Researcher: The target is a bacterial helix-turn-helix domain-containing protein: MSLQIIDSIVSIQVEQQVKEIITVLKPMLEDIISGVTLEYMDYQQASEYLGVSVGTIRKYVTQYGLPVIKIDTVIRFKKSDIDSFMERYKG

The starting binder is a nanobody, numbered sequentially: QVQLQESGGGLVQAGGSLRLSCTASGRTSDIVTMGWFRQAPGKEREFVATVDVDDGYTDYADSVKGRFTISRDNAKNTVYLQMNSLKPEDTAVYYCAALVATGYGTSGTENYWGQGTQVTVSS

In silico complex, binder last:
């Protein structure tokens, strides 16, 4: 049995393993990209993002220092500020 | 940048009532929330009640629910705290507070405080 036949079999197996890894990773990457699409959130969106009530988001603002962006009557939460807020209280 | 003026404190017997008021002046368009905190001697300042300026959403500390009512007159930038069924444990300096967004499209908030008004409930 020649070395070229063994090398060809190993190359096919490596290519198949790479395809399987990409197949598993692609939907995980698409979920991650989906989760990053909301850079600025209103009260309802922030509550869904954190899995808490809107009332809890308001308490985070008034009592725990979650920062807001206010333009006239419009209030928004920057995703990075929410994430930083959660890191301060993690654990 | 925001000034807060409280009034309405005083001495009252247990079971009595008082109404506090607080008027905001200055750059009031950036106010997110107004409310009341209190501090008894030797204790940390504690939350009492808030009202959100945009939609009137209110929140209360458990110790005052059903006895205190917060309200706001948007036209006058004034918040009121109606305190009923007062107890000696309610004795404290009551501070008006305003949570103000930093503005300019930036994320951030800043607290402003009044000078405080003494509420004393005798038994």
């Amino acid at each position: 049995m020649s070395l070229q036949i063994i090398d060809s079999i190993v190359s096919i197996q490596v290519e198949q393993q790479v395809k399987e890894i990409i197949t598993v990773l692609k939907p995980m990457l698409e979920d991650i990209i989906s989760g990053v699409t909301l850079e600025y959130m209103d009260y309802q969106q922030a509550s869904e993002y954190l899995g808490v009530s809107v009332g809890t988001i308001r308490k985070y603002v008034t009592q725990y220092g979650l920062p807001v962006i206010k333009i006239d009557t419009v209030i928004r939460f920057k995703k990075s500020d929410i994430d930083s807020f959660m890191e301060r209280y993690k654990g | 940048q925001v000034q807060l003026q409280e009034s309405g404190g005083g001495l009252v017997q247990a079971g009595g009532s008082l109404r506090l008021s607080c008027t905001a002046s200055g750059r009031t368009s950036d106010i997110v929330t107004m409310g009341w905190f209190r501090q008894a001697p030797g204790k940390e300042r504690e939350f009492v009640a808030t009202v959100d300026v945009d939609d009137g959403y209110t929140d209360y500390a458990d110790s005052v629910k059903g006895r205190f009512t917060i309200s706001r007159d948007n036209a006058k930038n004034t918040v009121y705290l109606q305190m009923n069924s007062l107890k000696p444990e309610d004795t404290a300096v009551y501070y008006c507070a305003a949570l103000v967004a930093t503005g300019y499209g930036t994320s951030g908030t800043e607290n402003y405080w009044g000078q405080g008004t003494q509420v004393t409930v005798s038994s």

Modeller: All structures and binding effects here are computed predictions, not measurements.

Researcher: The binder's Tyr57 rests against target Arg58, and its Leu99 against target Val61. How does predicted affinity change with leucine in place of Tyr57 and methionine in place of Leu99?

Modeller: It falls, so the starting design remains the baseline. The mutant has no reliable modelled pose, and neither substitution can be blamed alone.

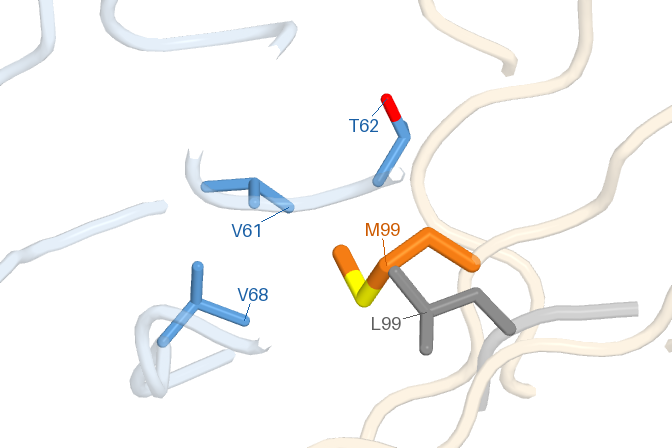
Methionine (orange) in place of Leu99 (gray), with target Val61, Thr62 and Val68 (blue). Each close-up shows one of several predicted models, with close polar atoms joined by dashes; the text follows the consensus of the predictions, so the two can differ.

Researcher: In CDR3, Thr109 grazes target Leu66, Pro67 and Val68. Is binding preserved, improved or reduced with glutamine in its place?

Modeller: Improved, in the prediction, making this the baseline. Gln109 hydrogen-bonds to the backbone of Leu66 and Val68 and lies against Pro67, perhaps thanks to its longer reach. Framework Phe47 loses contact with target Gln63.

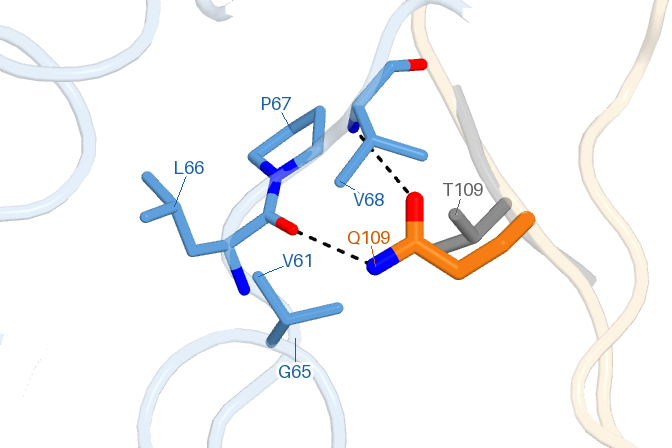
Glutamine in place of Thr109, with target Val61, Gly65, Leu66, Pro67 and Val68.

Researcher: Rate serine in place of Thr106, a CDR3 residue that brushes target Val68 and Ile69.

Modeller: Predicted to be harmful, so threonine stays. Serine makes the same faint contacts, leaving the decline unexplained.

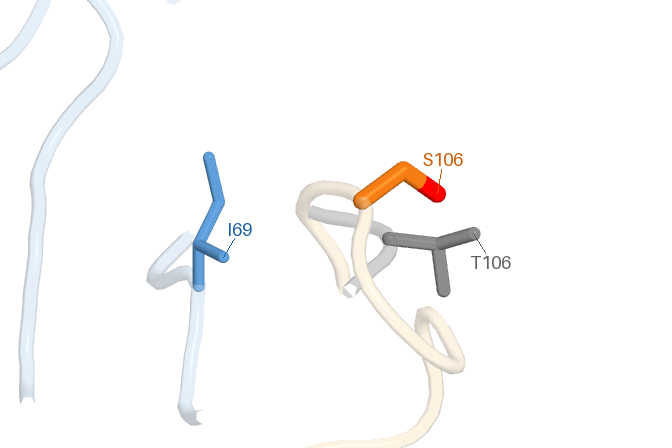
Serine in place of Thr106, with target Ile69.

Researcher: CDR2's Asp52 forms a salt bridge with target Arg58. Does the mutant with proline in its place lose affinity?

Modeller: Yes, predicted affinity drops sharply, and Asp52 stays. No dependable pose emerges. Proline removes the negative charge and restricts the backbone, and either could matter.

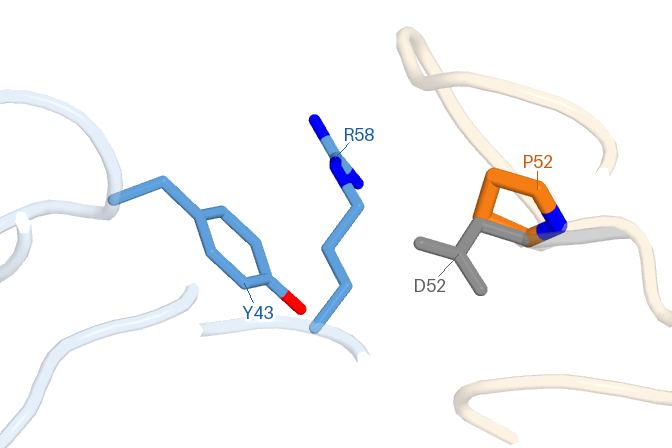
Proline in place of Asp52, overlaid on the baseline pose, with target Tyr43 and Arg58.

Researcher: CDR2's Asp59 grazes target Lys59. In CDR3, Gly105 skims target Ile69, Lys70 and Ile71, while Gly108 shares a backbone-to-backbone hydrogen bond with target Val68. Is binding better with tryptophan in place of Asp59, threonine in place of Gly105 and serine in place of Gly108?

Modeller: No, it is predicted to be far worse, and none is kept. With simultaneous changes and no trustworthy pose, the cause is unclear.

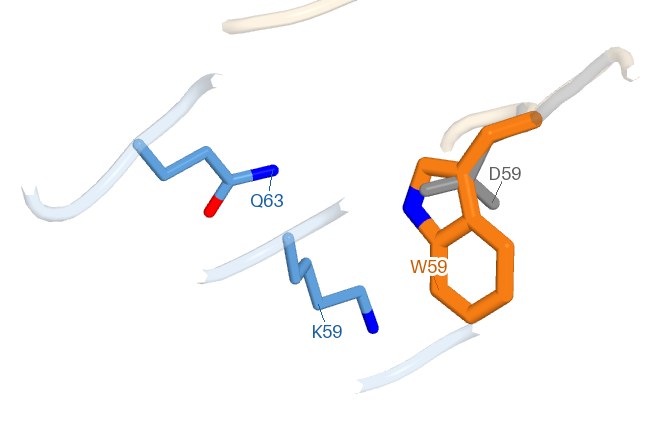
Tryptophan in place of Asp59, overlaid on the baseline pose, with target Lys59 and Gln63.

Researcher: CDR3's Gly103 and Tyr104 make no lasting target contact, and Thr106 only brushes target Val68 and Ile69. Describe the effect of proline in place of Gly103, glycine in place of Tyr104 and arginine in place of Thr106.

Modeller: Predicted affinity rises, and all three join the baseline. Their contacts are unchanged and don't explain it. Altered loop flexibility is a possibility, but no single substitution can take credit.

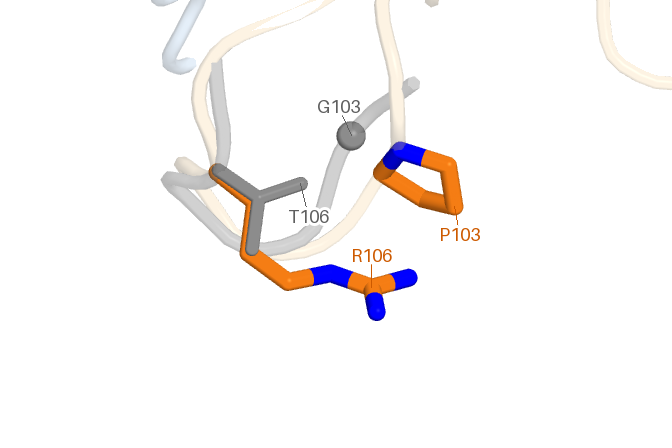
Arginine in place of Thr106 and proline in place of Gly103, with no target residue near enough to show.

Researcher: Asn111 in CDR3 has no stable target partner. Is binding preserved, improved or reduced with tyrosine in its place?

Modeller: Improved, as modelled, and tyrosine is carried forward. It sits against target Thr62 and hydrogen-bonds to that residue's backbone, while binder Phe47 regains target Gln63. A large ring with a polar tip probably suits this spot by supplying both packing and bonding.

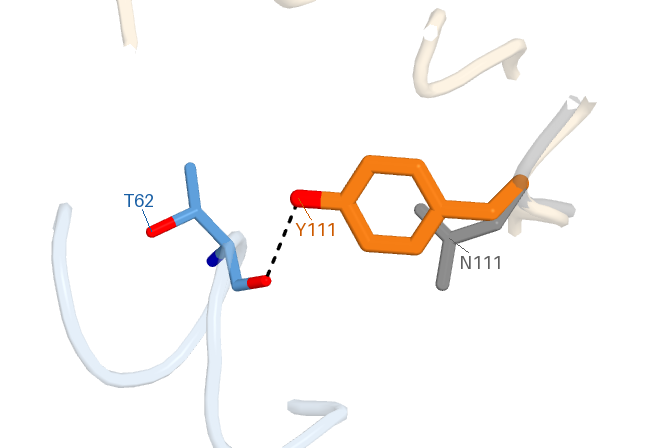
Tyrosine in place of Asn111, with target Thr62.

Researcher: Rate asparagine in place of Asp30, a CDR1 residue lightly touching target Lys70.

Modeller: Expected to be neutral, so the baseline stands. Asparagine touches Lys70 just as lightly, suggesting the charge contributes little.

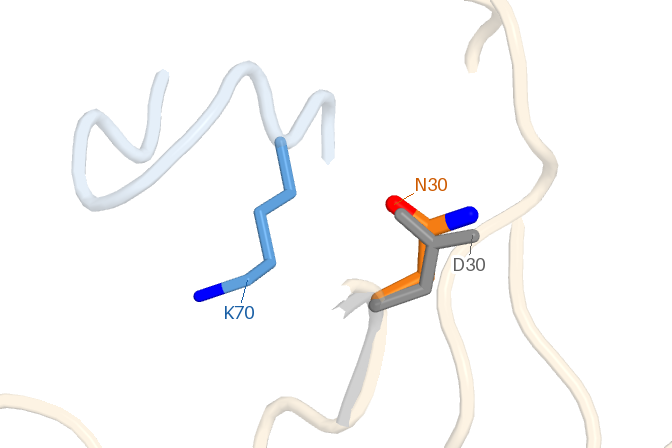
Asparagine in place of Asp30, with target Lys70.

Researcher: Is affinity lost with arginine in place of Gly108, the CDR3 backbone partner of target Val68?

Modeller: Yes, the predicted loss is large, and glycine stays. Arg108 holds no steady contact, and binder Ala101 loses its packing against target Lys70. Close backbone pairing may leave no room for a side chain.

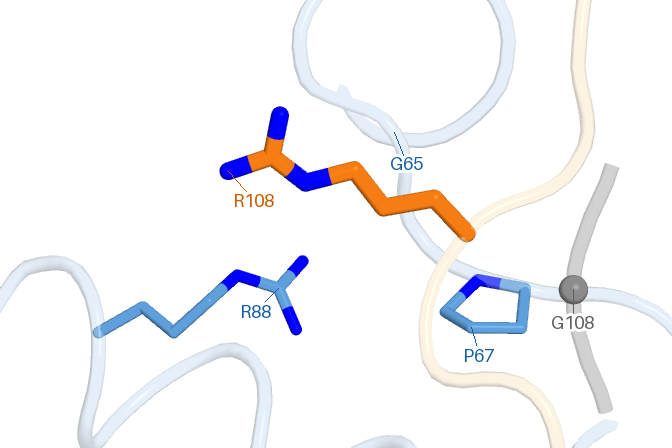
Arginine in place of Gly108, with the baseline overlaid on the mutant's pose beside target Gly65, Pro67 and Arg88.

Researcher: Binder Asp59 grazes target Lys59 and Gln63, while binder Gln109 bonds to target Leu66 and Val68 and rests on Pro67. Is binding better with leucine in place of Asp59 and threonine in place of Gln109?

Modeller: Yes, predicted binding is better, and both enter the baseline. Leu59 nestles against target Arg58 and Thr62, while Thr109 returns to faint contacts. Binder Ile31 gains a backbone hydrogen bond to target Lys70, and binder Leu99 loses contact with Thr62. Leucine plausibly suits the nonpolar parts of Arg58 and Thr62, though its effect isn't isolated.

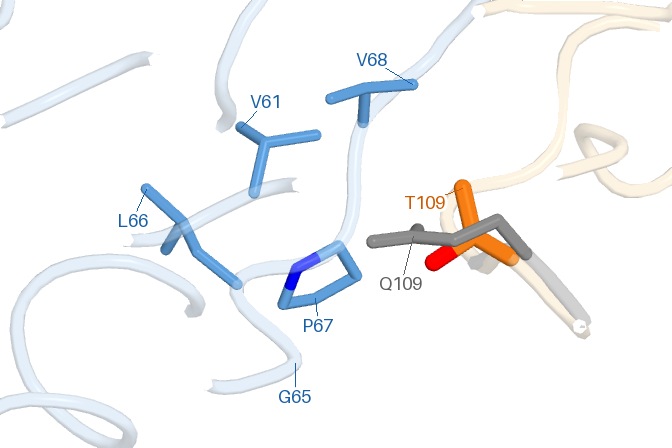
Threonine in place of Gln109, with target Val61, Gly65, Leu66, Pro67 and Val68.

Researcher: Describe the effect of asparagine in place of Thr109, which again only skims target Leu66, Pro67 and Val68.

Modeller: Predicted affinity falls, so threonine remains. Asparagine makes the contacts glutamine did, but binder Ala101 loses target Lys70, and binder Ser107 loses both its packing against target Ile69 and its hydrogen bond to target Asp81. Being shorter than glutamine, it may pull the loop out of position to reach the same partners.

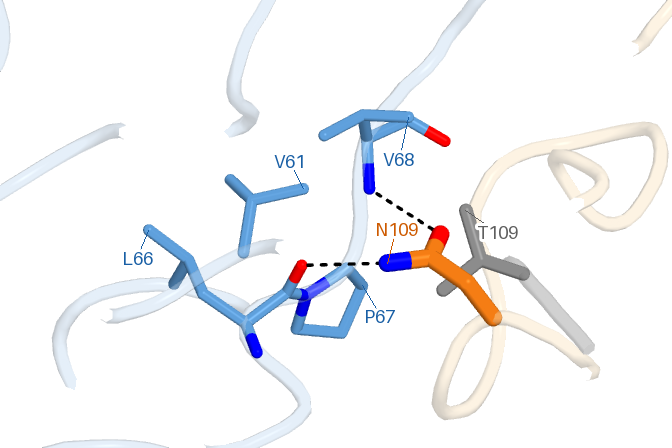
Asparagine in place of Thr109, with target Val61, Leu66, Pro67 and Val68.

Researcher: Is binding preserved, improved or reduced with tyrosine in place of Gly108, whose backbone pairs with target Val68?

Modeller: Reduced, by prediction, and glycine is retained. The backbone bond disappears, and tyrosine merely brushes target Pro67 and Val68. Binder Val32 gains packing against Val68, but binder Ala101 loses target Lys70. Again, a side chain seems to obstruct the pairing.

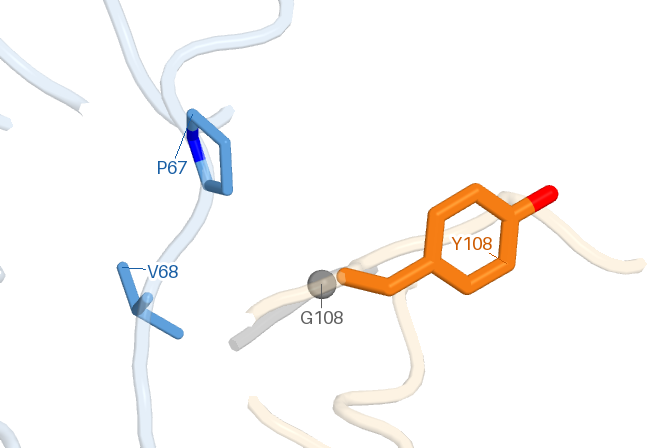
Tyrosine in place of Gly108, with target Pro67 and Val68.

Researcher: CDR1's Ile31 has a backbone hydrogen bond to target Lys70. Rate valine in its place.

Modeller: Neutral, according to the prediction, so isoleucine stays. The bond survives, presumably because it depends little on the side chain.

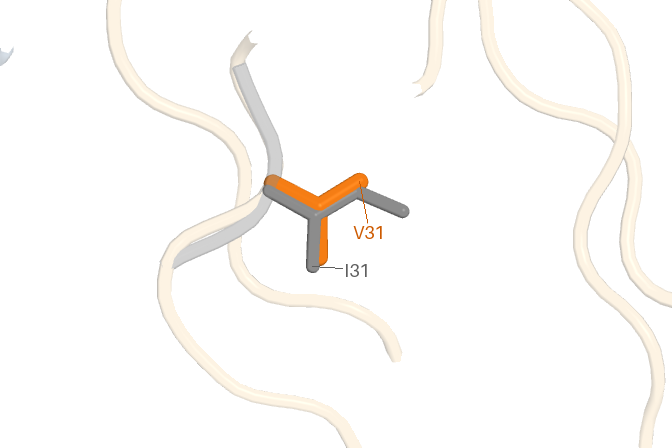
Valine in place of Ile31, with no target residue near enough to show.

Researcher: Binder Asp30 grazes target Lys70, binder Leu59 lies against target Arg58 and Thr62, and binder Tyr111 packs and bonds with Thr62. Is affinity lost with asparagine in place of Asp30, aspartate in place of Leu59 and histidine in place of Tyr111?

Modeller: Yes, predicted affinity falls steeply, and the baseline stands. Asn30 still grazes Lys70, Asp59 only skims target Lys59 and Gln63, and His111 keeps the hydrogen bond without the packing. Binder Leu99 regains Thr62, but the binder's Ile31 and Tyr57 lose target Lys70 and Gly55, respectively. Since Asn30 alone appeared neutral, lost packing at 59 and 111 is the likelier cause.

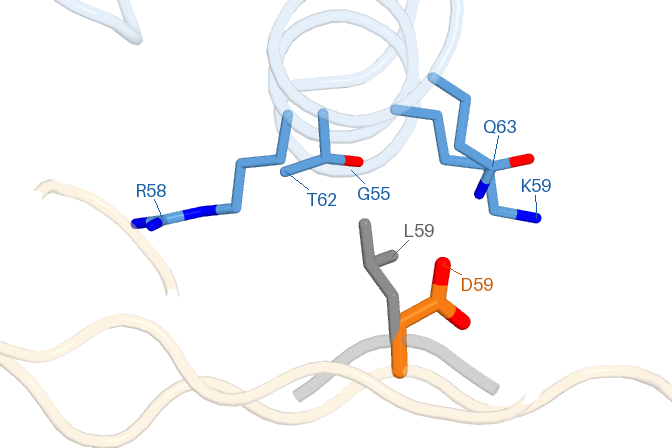
Aspartate in place of Leu59, with target Gly55, Arg58, Lys59, Thr62 and Gln63.

Researcher: Is binding better with threonine in place of Asp52, CDR2's salt-bridge partner for target Arg58?

Modeller: No, modelled binding is worse, so aspartate stays. Threonine hydrogen-bonds to Arg58, and binder Ile31 loses its bond to target Lys70. A neutral hydroxyl apparently cannot replace the charge pairing.

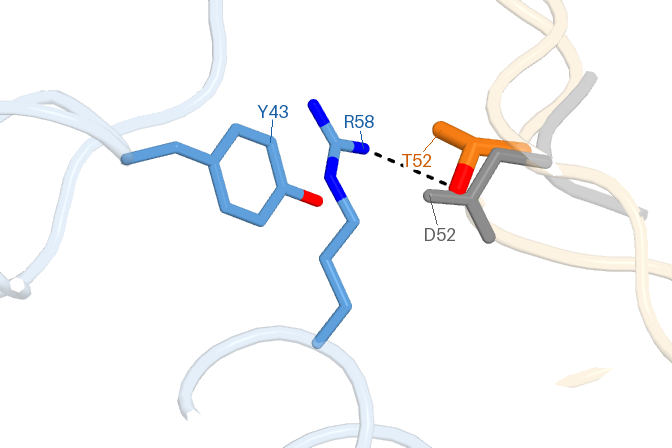
Threonine in place of Asp52, with target Tyr43 and Arg58.

Researcher: Describe the effect of threonine in place of Tyr111, which covers target Thr62 and bonds to its backbone.

Modeller: Predicted affinity falls greatly, and tyrosine is kept. Threonine makes no lasting contact, probably because it is too short. Binder Leu59 also loses Thr62, and binder Ile31 loses its bond to target Lys70.

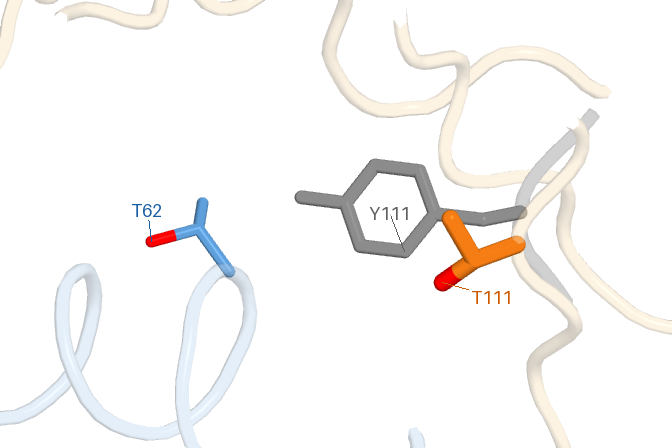
Threonine in place of Tyr111, with target Thr62.

Researcher: Which design is best overall?

Modeller: The baseline carrying Leu59, Pro103, Gly104, Arg106 and Tyr111. It is predicted to bind far better than the start, with a confidently modelled interface: QVQLQESGGGLVQAGGSLRLSCTASGRTSDIVTMGWFRQAPGKEREFVATVDVDDGYTLYADSVKGRFTISRDNAKNTVYLQMNSLKPEDTAVYYCAALVATPGGRSGTEYYWGQGTQVTVSS

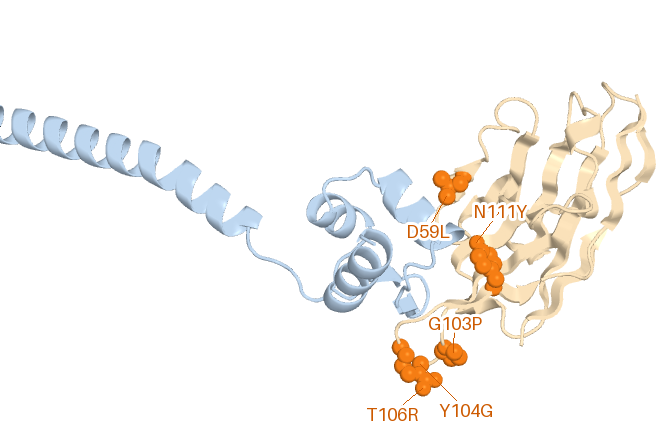
The final complex, with the target pale blue, the binder pale orange and side chains differing from the start as orange spheres.

Researcher: What does this target want from a binder?

Modeller: The predictions favor acidic side chains facing its basic ones: binder Asp52 and Asp55 at target Arg58, and binder Asp54 at target Lys70, though only Asp52 was varied. Around target Thr62, they favor a nonpolar leucine at binder position 59 and a tyrosine at 111 that both packs and hydrogen-bonds. CDR3 fares best with Gly108 paired to target Val68, and with its Ala101 and Ser107 holding target Lys70, Ile69 and Asp81.

They disfavor removing the binder's charge at 52, adding a side chain at 108, shrinking Tyr111, or gaining hydrogen bonds at 109 at the expense of neighbouring contacts.